Client: The target is a cyanovirin-N domain-containing protein from Cyanophyceae, or possibly one domain of it. Its site mixes acidic side chains and exposed backbone with greasy methionine, isoleucine and leucine. How does a binder cover the greasy parts without leaving the polar groups short of partners?

The target sequence is: MGSSYQYTCENISIHGDVISATCQRRDGSWNETSLSLRGIENIDGILEVTDPYARSSFQLSATNISIDGDVLSATCRRMDGLWNESSLVLNGIENIDGNLEYTGSP

The starting design, a 92-residue minibinder, is: PSPEMRAAMRDFFAGIRADERLAELLLELPDQPEALLRALAEAKRDEPESPFSQAVRYFEEHLRDPGSEEARAVRQFIDYAADTVRLERAAQ

This is the structural model for those sequences.
Amino acid sequence: MGSSYQYTCENISIHGDVISATCQRRDGSWNETSLSLRGIENIDGILEVTDPYARSSFQLSATNISIDGDVLSATCRRMDGLWNESSLVLNGIENIDGNLEYTGSP
Amino acid sequence: PSPEMRAAMRDFFAGIRADERLAELLLELPDQPEALLRALAEAKRDEPESPFSQAVRYFEEHLRDPGSEEARAVRQFIDYAADTVRLERAAQ
Repeated sequence: MGSSYQYTCENISIHGDVISATCQRRDGSWNETSLSLRGIENIDGILEVTDPYARSSFQLSATNISIDGDVLSATCRRMDGLWNESSLVLNGIENIDGNLEYTGSP
Repeated sequence: PSPEMRAAMRDFFAGIRADERLAELLLELPDQPEALLRALAEAKRDEPESPFSQAVRYFEEHLRDPGSEEARAVRQFIDYAADTVRLERAAQ
């Protein structure tokens, strides 16, 4: 489970549902790349993957979105209007010759 | 919410996101949860064992006890799901 891009990419950041990083190519050179996260929803304050082929919507009701390795964290709005800190391990994101790509389920 | 309720919420929301007909019903009837759930069940009558249809029946069952915490959770979630769909459309 999880992802492996974090071991060959640097400067990993997230804005909304888009991860950006500087990833090493097979020839040793570096490439700036980005990837929109898929299928991640905020369900009553908890980050969950629902449909791995859909666009994410968690970012529409979350703040303080951050990424640490392959762990996504956010402050997610609950149905009652209060907020919950939630984290989710990102699956299937790899560095393919300097490009962030999904190679399995999100 | 219980693990079972959370699973139903996930399955319901995934279904709504996957099918614009269902999303339209959700946006038209969010303040009429029983009518909404009946309409959603009818829209998916050909797939009665899908996770979405099972979630709809699960929600209907809990709404039969309207004073329960589970019924309140269902009503709150329908509102929340509708708000999320609206925000997504506004962002596009």

Consultant: Every structure here is computed, and every verdict on binding is a prediction from a modelled interface, with nothing measured. The binder presents two helices. Helix 1 sets arginines against the target's Glu41, Asp44 and Glu48, while helix 5 lies across the target's Met79 and Leu60.

Client: Take Y80L first. The binder's Tyr80, in helix 5, hydrogen-bonds to the target's Asn42 and Ser61 and rests against Asn42 and Met79.

Consultant: That is a large predicted loss, and the binder can no longer be placed reliably on the target. Leucine is hydrophobic too, but it lacks the broad ring and the hydroxyl. This spot probably needs a side chain that can pack and hydrogen-bond at once.

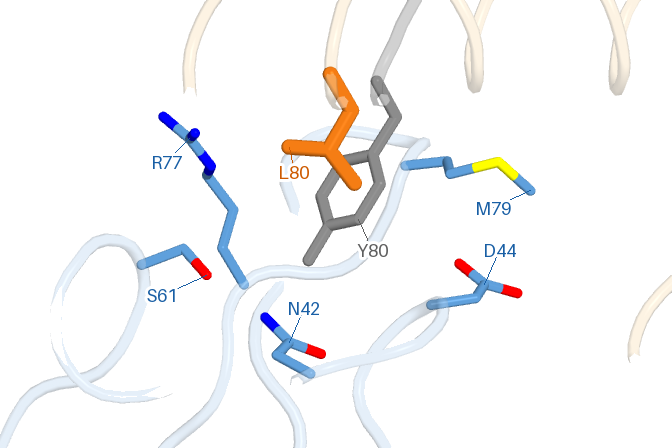
Y80L is shown with the old side chain in gray, the new one in orange, and target residues including Asn42, Ser61 and Met79 in blue. The close-ups each come from a single predicted structure, whose polar contacts are dashed; the description keeps to bonds found in a majority of the models.

Client: What about R17F? The binder's Arg17, in helix 1, forms a salt bridge with the target's Glu41 and a hydrogen bond to the backbone of Arg55.

Consultant: This candidate is a poorer predicted binder, with no dependable bound arrangement to inspect. A phenyl ring cannot replace either polar interaction, so it likely leaves those target groups unsatisfied.

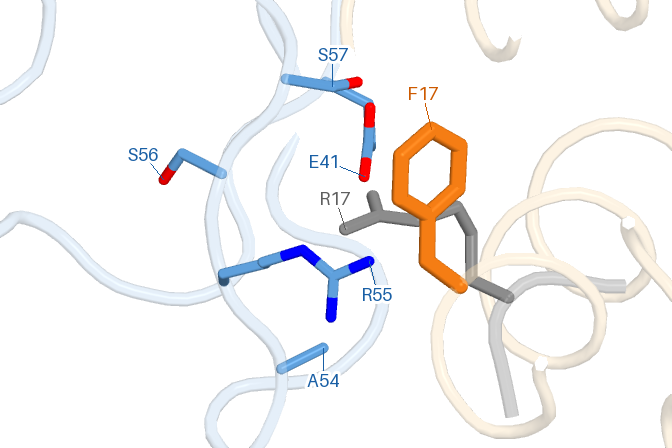
R17F is shown near the target's Glu41, Ala54, Arg55 and Ser57.

Client: And A14R? The binder's Ala14, also in helix 1, has no consistent contact with the target.

Consultant: Predicted binding is about the same, so the substitution is not kept. The arginine reaches the backbone of the target's Thr50 and lies against Asp51, forming a salt bridge. Those interactions may only repay the cost of taking water away from a long, charged side chain and holding it still.

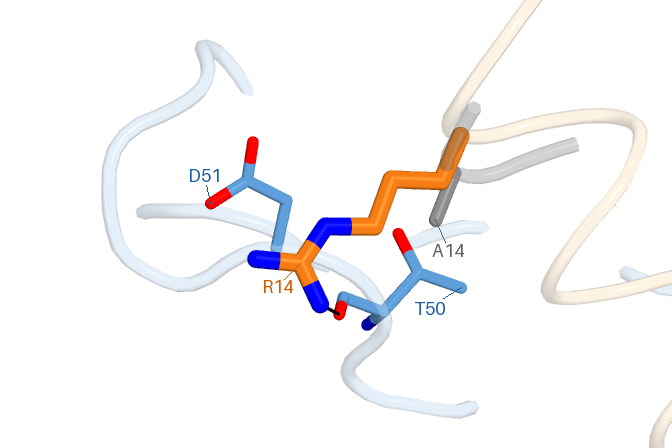
A14R is shown beside the target's Thr50 and Asp51.

Client: P1M changes the binder's first residue, a loop proline that only grazes the target's Asp44. Does it matter?

Consultant: It is predicted to be harmless, with no benefit either. Methionine settles against Asp44, while the binder's Tyr80 loses a hydrogen bond to the target's Asn42 and its contact with Met79. A contact made by a mobile chain end is probably worth little.

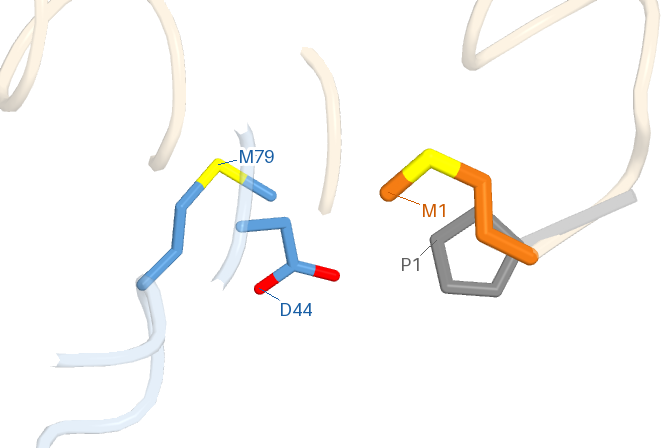
P1M is shown with the target's Asp44 and Met79.

Client: How does F77I fare? The binder's Phe77, in helix 5, sits against the target's Met79.

Consultant: The prediction is essentially unchanged. Isoleucine still meets Met79, although the binder's Tyr80 gives up a hydrogen bond to the target's Asn42. In this background, a branched hydrophobic side chain seems able to stand in for the ring, but Phe77 stays.

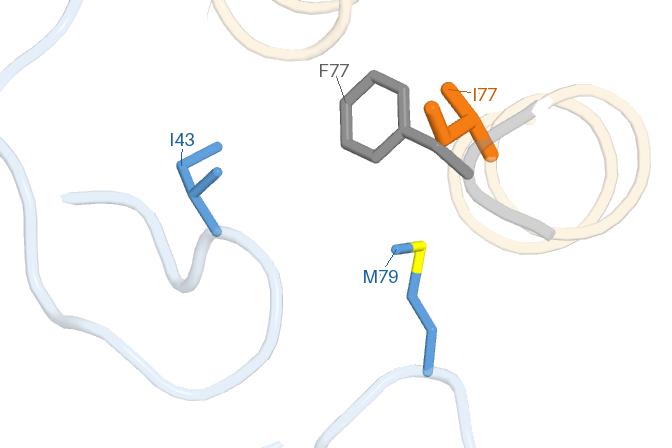
F77I is shown next to the target's Ile43 and Met79.

Client: What of V56I? The binder's Val56 lies in helix 4 and makes no lasting contact with the target.

Consultant: There is neither a predicted gain nor a loss. Isoleucine does not engage the target either, and the binder presumably accommodates the extra carbon.

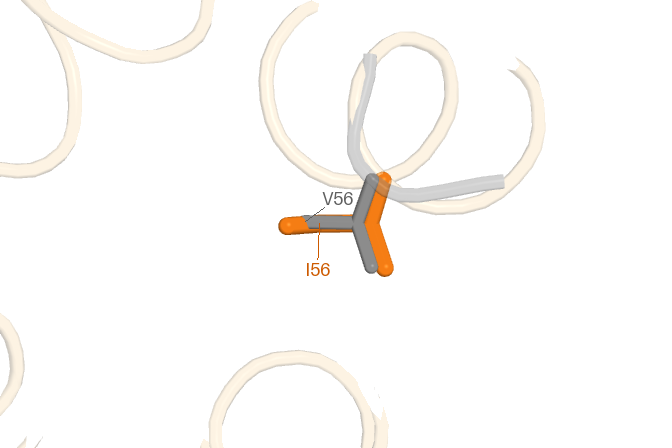
V56I is shown with no target residue close enough to draw.

Client: R17Q returns to the binder arginine that pairs with the target's Glu41 and bonds to the Arg55 backbone. What happens?

Consultant: Predicted binding holds level, so the start remains the best design so far. Glutamine hydrogen-bonds to the target's Glu41 and Thr50 and touches Glu41 and Ala54. The binder's Glu88 also picks up the target's Ser57, though it comes near the like-charged Glu41. Set beside R17F, this suggests that position 17 needs hydrogen bonding more than a positive charge.

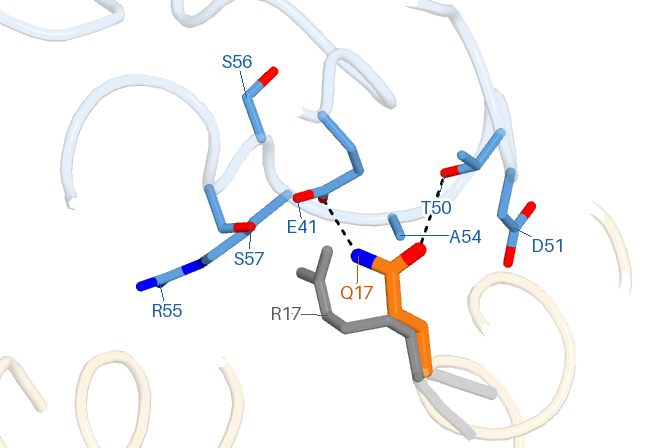
R17Q is shown among the target's Glu41, Thr50, Ala54 and Arg55.

Client: Next is A73Q. The binder's Ala73, in helix 5, just brushes the target's Met79.

Consultant: This is a large predicted gain, and it becomes the best design so far. Glutamine lies against Met79, and its neighbours gain hydrogen bonds to target backbone: the binder's Gln76 to Met79, and Tyr80 to Asp44. The binder's Arg17 also closes against the target's Glu41. The longer side chain probably helps enclose the methionine and seat helix 5.

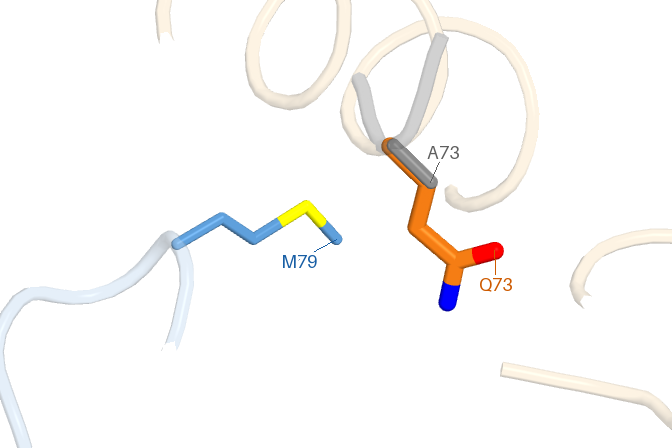
A73Q is shown beside the target's Met79.

Client: With Gln73 in place, what does A14F do? The binder's Ala14 now lightly touches the target's Thr50.

Consultant: It is predicted to be harmful. The ring covers the target's Thr50 and Asp51, but the binder's Glu88 loses touch with the target's Leu60. Bulk on helix 1 may shift the binder at the expense of helix 5.

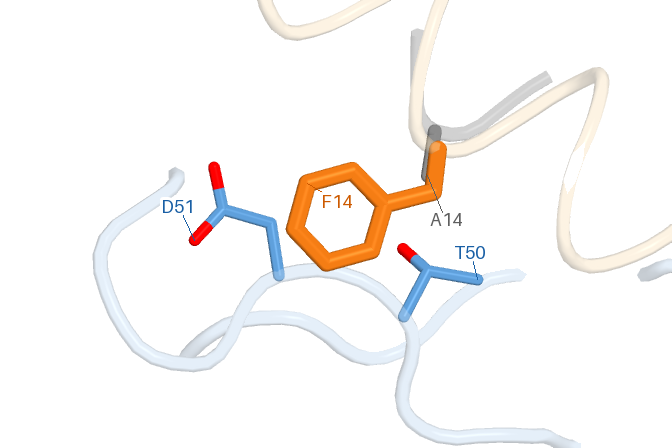
A14F is shown with the target's Thr50 and Asp51.

Client: And E88V? The binder's Glu88, late in helix 5, leans on the target's Leu60.

Consultant: That candidate is a better predicted binder and is carried forward. Valine keeps the Leu60 contact, and the binder's Ala91 joins it. The binder's Ala14 settles onto the target's Thr50, while Arg17 stops packing against the target's Glu41. A small, uncharged side chain likely suits the leucine's surroundings better than a carboxylate does.

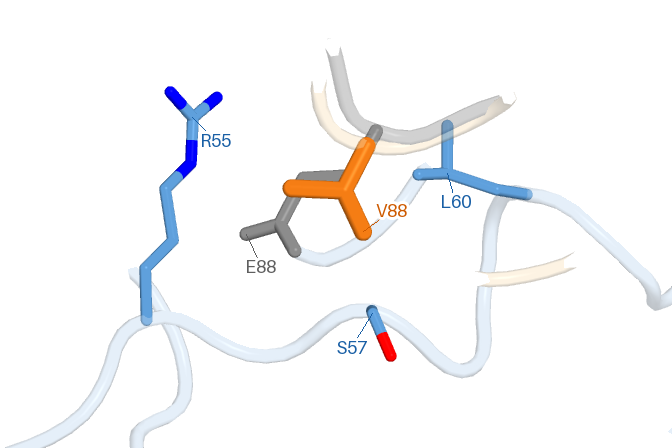
E88V is shown near the target's Arg55, Ser57 and Leu60.

Client: What about Q76Y? The binder's Gln76, in helix 5, lies against the target's Met79 and hydrogen-bonds to its backbone.

Consultant: The result is a predicted loss. Tyrosine preserves the packing but drops the hydrogen bond. The glutamine amide apparently has a reach and geometry that the tyrosine hydroxyl cannot reproduce.

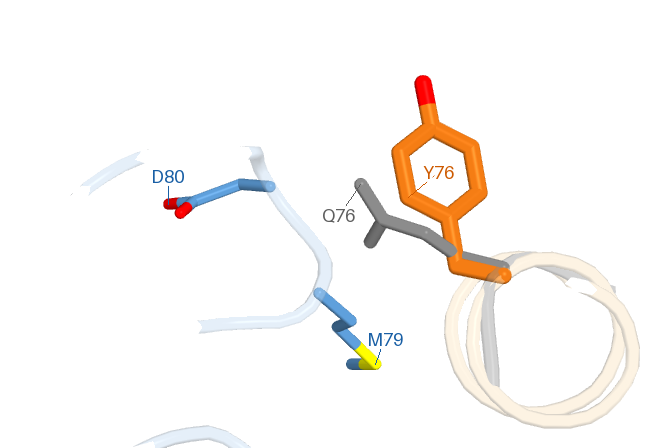
Q76Y is shown alongside the target's Met79 and Asp80.

Client: The binder's Met9 meets that same target methionine from helix 1. How does M9V do?

Consultant: It is a far poorer predicted binder, and no trustworthy placement on the target emerges. Valine is shorter and branches close to the backbone, which also makes it less comfortable in a helix. It probably cannot span the distance that methionine does.

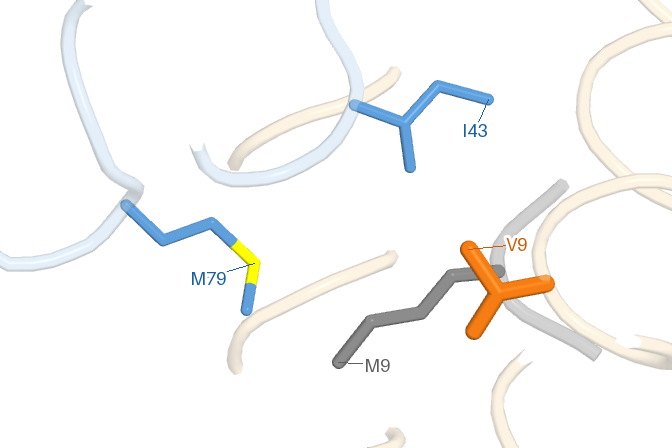
M9V is shown with the target's Ile43 and Met79.

Client: Consider L87F. The binder's Leu87, in helix 5, rests on the target's Leu60.

Consultant: The substitution is predicted to be harmful. Phenylalanine still rests on Leu60, so the contacts do not explain the difference. The rigid ring may simply fit less well.

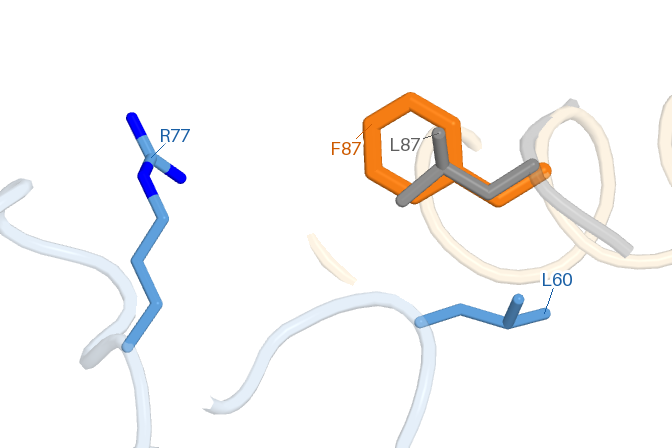
L87F is shown near the target's Leu60 and Arg77.

Client: What about V88R, next door? The binder's Val88 also contacts the target's Leu60.

Consultant: That brings a large predicted loss. Arginine scarcely reaches Leu60. Although the binder's Arg10 gains contact with the target's Ile43, Phe77 loses its own, and Tyr80 loses a hydrogen bond to the backbone of the target's Arg77. With valine ahead of both glutamate and arginine, long charged side chains seem ill suited here, and the target's nearby Arg55 may make a positive one especially unwelcome.

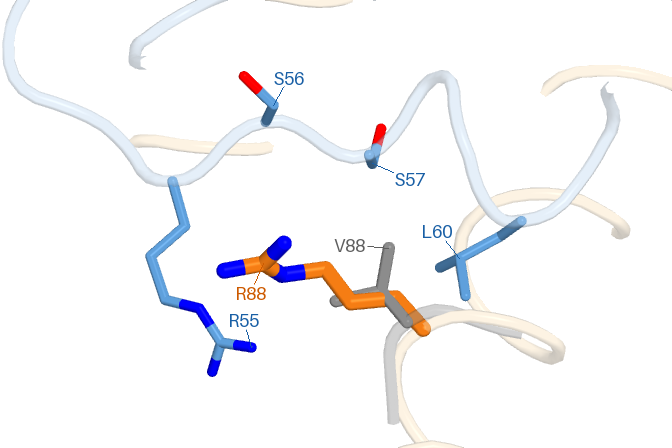
V88R is shown among the target's Arg55, Ser56, Ser57 and Leu60.

Client: How about F13S? The binder's Phe13, in helix 1, lies against the target's Glu41 and Ile43.

Consultant: It is predicted to be helpful, giving a new best design so far. Serine only skims Ile43, and the binder's Val88 comes away from the target's Leu60, but the binder's Arg17 now nestles against the target's Glu41 and Ala54. Removing the ring may make room for that arginine and spare the glutamate a greasy neighbour.

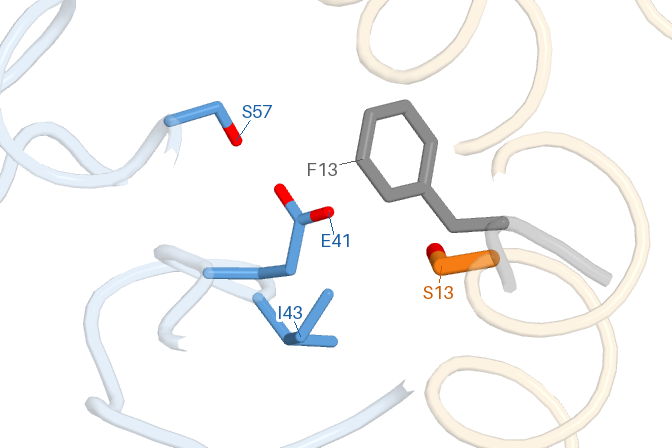
F13S is shown with the target's Glu41, Ile43 and Ser57.

Client: On that design, what does F77L do? The binder's Phe77 now touches both Ile43 and Met79 of the target.

Consultant: This candidate is a much poorer predicted binder. Leucine keeps Met79 but misses Ile43, and the binder's Gln73 loses its Met79 contact. Isoleucine is tolerated in the starting design, where the ring engages only Met79. The ring may matter more once it bridges both residues, though the differing shapes of leucine and isoleucine could also contribute.

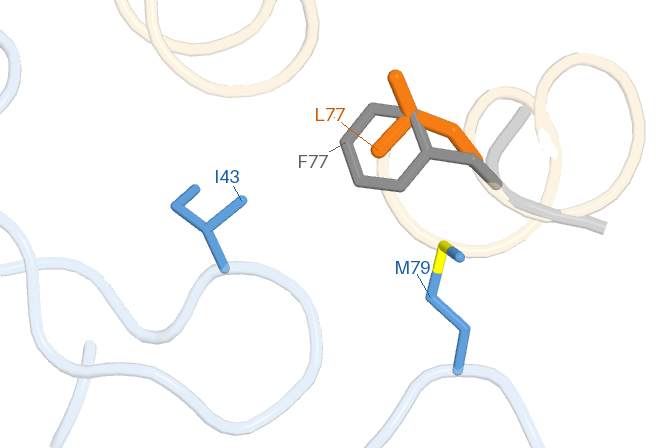
F77L is shown beside the target's Ile43 and Met79.

Client: What does A14R do in this background, where the binder's Ala14 sits against the target's Thr50?

Consultant: Here it is a predicted loss. Arginine touches Thr50 and hydrogen-bonds to the target backbone at Val49 and Thr50, and the binder's Arg17 gains a bond to the target's Ser57. However, the binder's Arg10 loses its hold on Val49 and Thr50, and Phe77 leaves the target's Ile43. The new arginine seems to compete with Arg10, whereas in the starting design it reaches Asp51 without displacing anything.

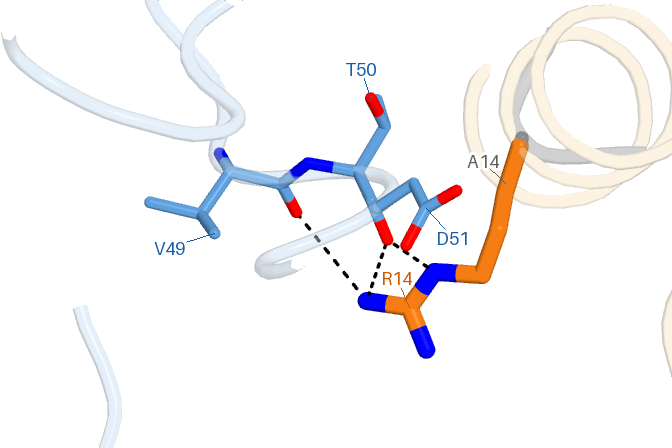
A14R is shown near the target's Val49, Thr50 and Asp51.

Client: And R6K? The binder's Arg6, in helix 1, forms a salt bridge with the target's Asp44 and hydrogen-bonds to its backbone.

Consultant: The exchange is predicted to be harmful. Lysine keeps the charge but finds no stable contact with the target. Arginine's longer reach and flat, branched tip probably let it engage side chain and backbone together.

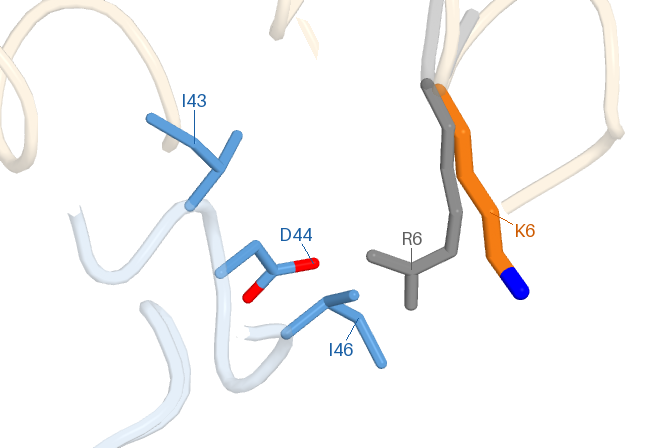
R6K is shown with the target's Ile43, Asp44 and Ile46.

Client: Which design comes out best overall?

Consultant: The one carrying F13S+A73Q+E88V. It is a far better predicted binder than the start, and its interface is modelled with confidence.

Its sequence is: PSPEMRAAMRDFSAGIRADERLAELLLELPDQPEALLRALAEAKRDEPESPFSQAVRYFEEHLRDPGSEEARQVRQFIDYAADTVRLVRAAQ

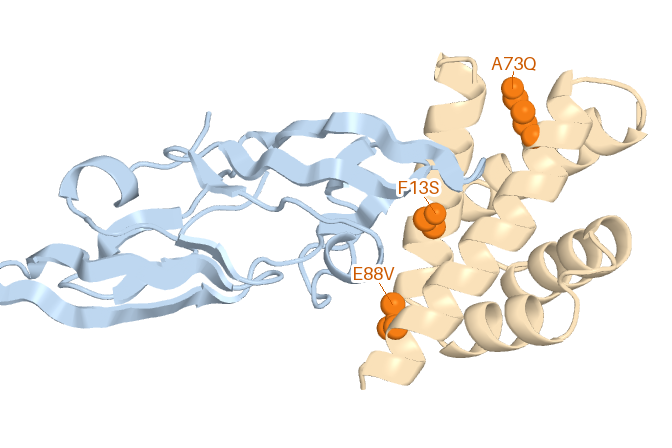
The whole final complex is shown with the target in pale blue, the binder in pale orange, and the side chains that differ from the start as orange spheres.

Client: So what does this target want from a binder?

Consultant: The predictions favor surrounding the target's Met79 with side chains long enough to reach it: the binder's Met9, Gln73, Gln76, Phe77 and Tyr80. Gln76 and Tyr80 also hydrogen-bond to target backbone, and the Phe77 ring extends to the target's Ile43.

Along helix 1, they favor arginine at position 6 for the target's Asp44, room for Arg10 to reach the target's Val49 and Thr50, and a hydrogen-bonding residue at 17. Small side chains do best at 13 and 14. Near the target's Leu60, they favor modest aliphatic residues: the binder's Leu87, Val88 and Ala91.

They argue against shortening Met9, putting leucine at 77 or 80, trading Arg6 for lysine, placing charge at 88, or introducing aromatic rings at 14, 17, 76 or 87. An added contact is most promising when the neighbouring residues keep theirs.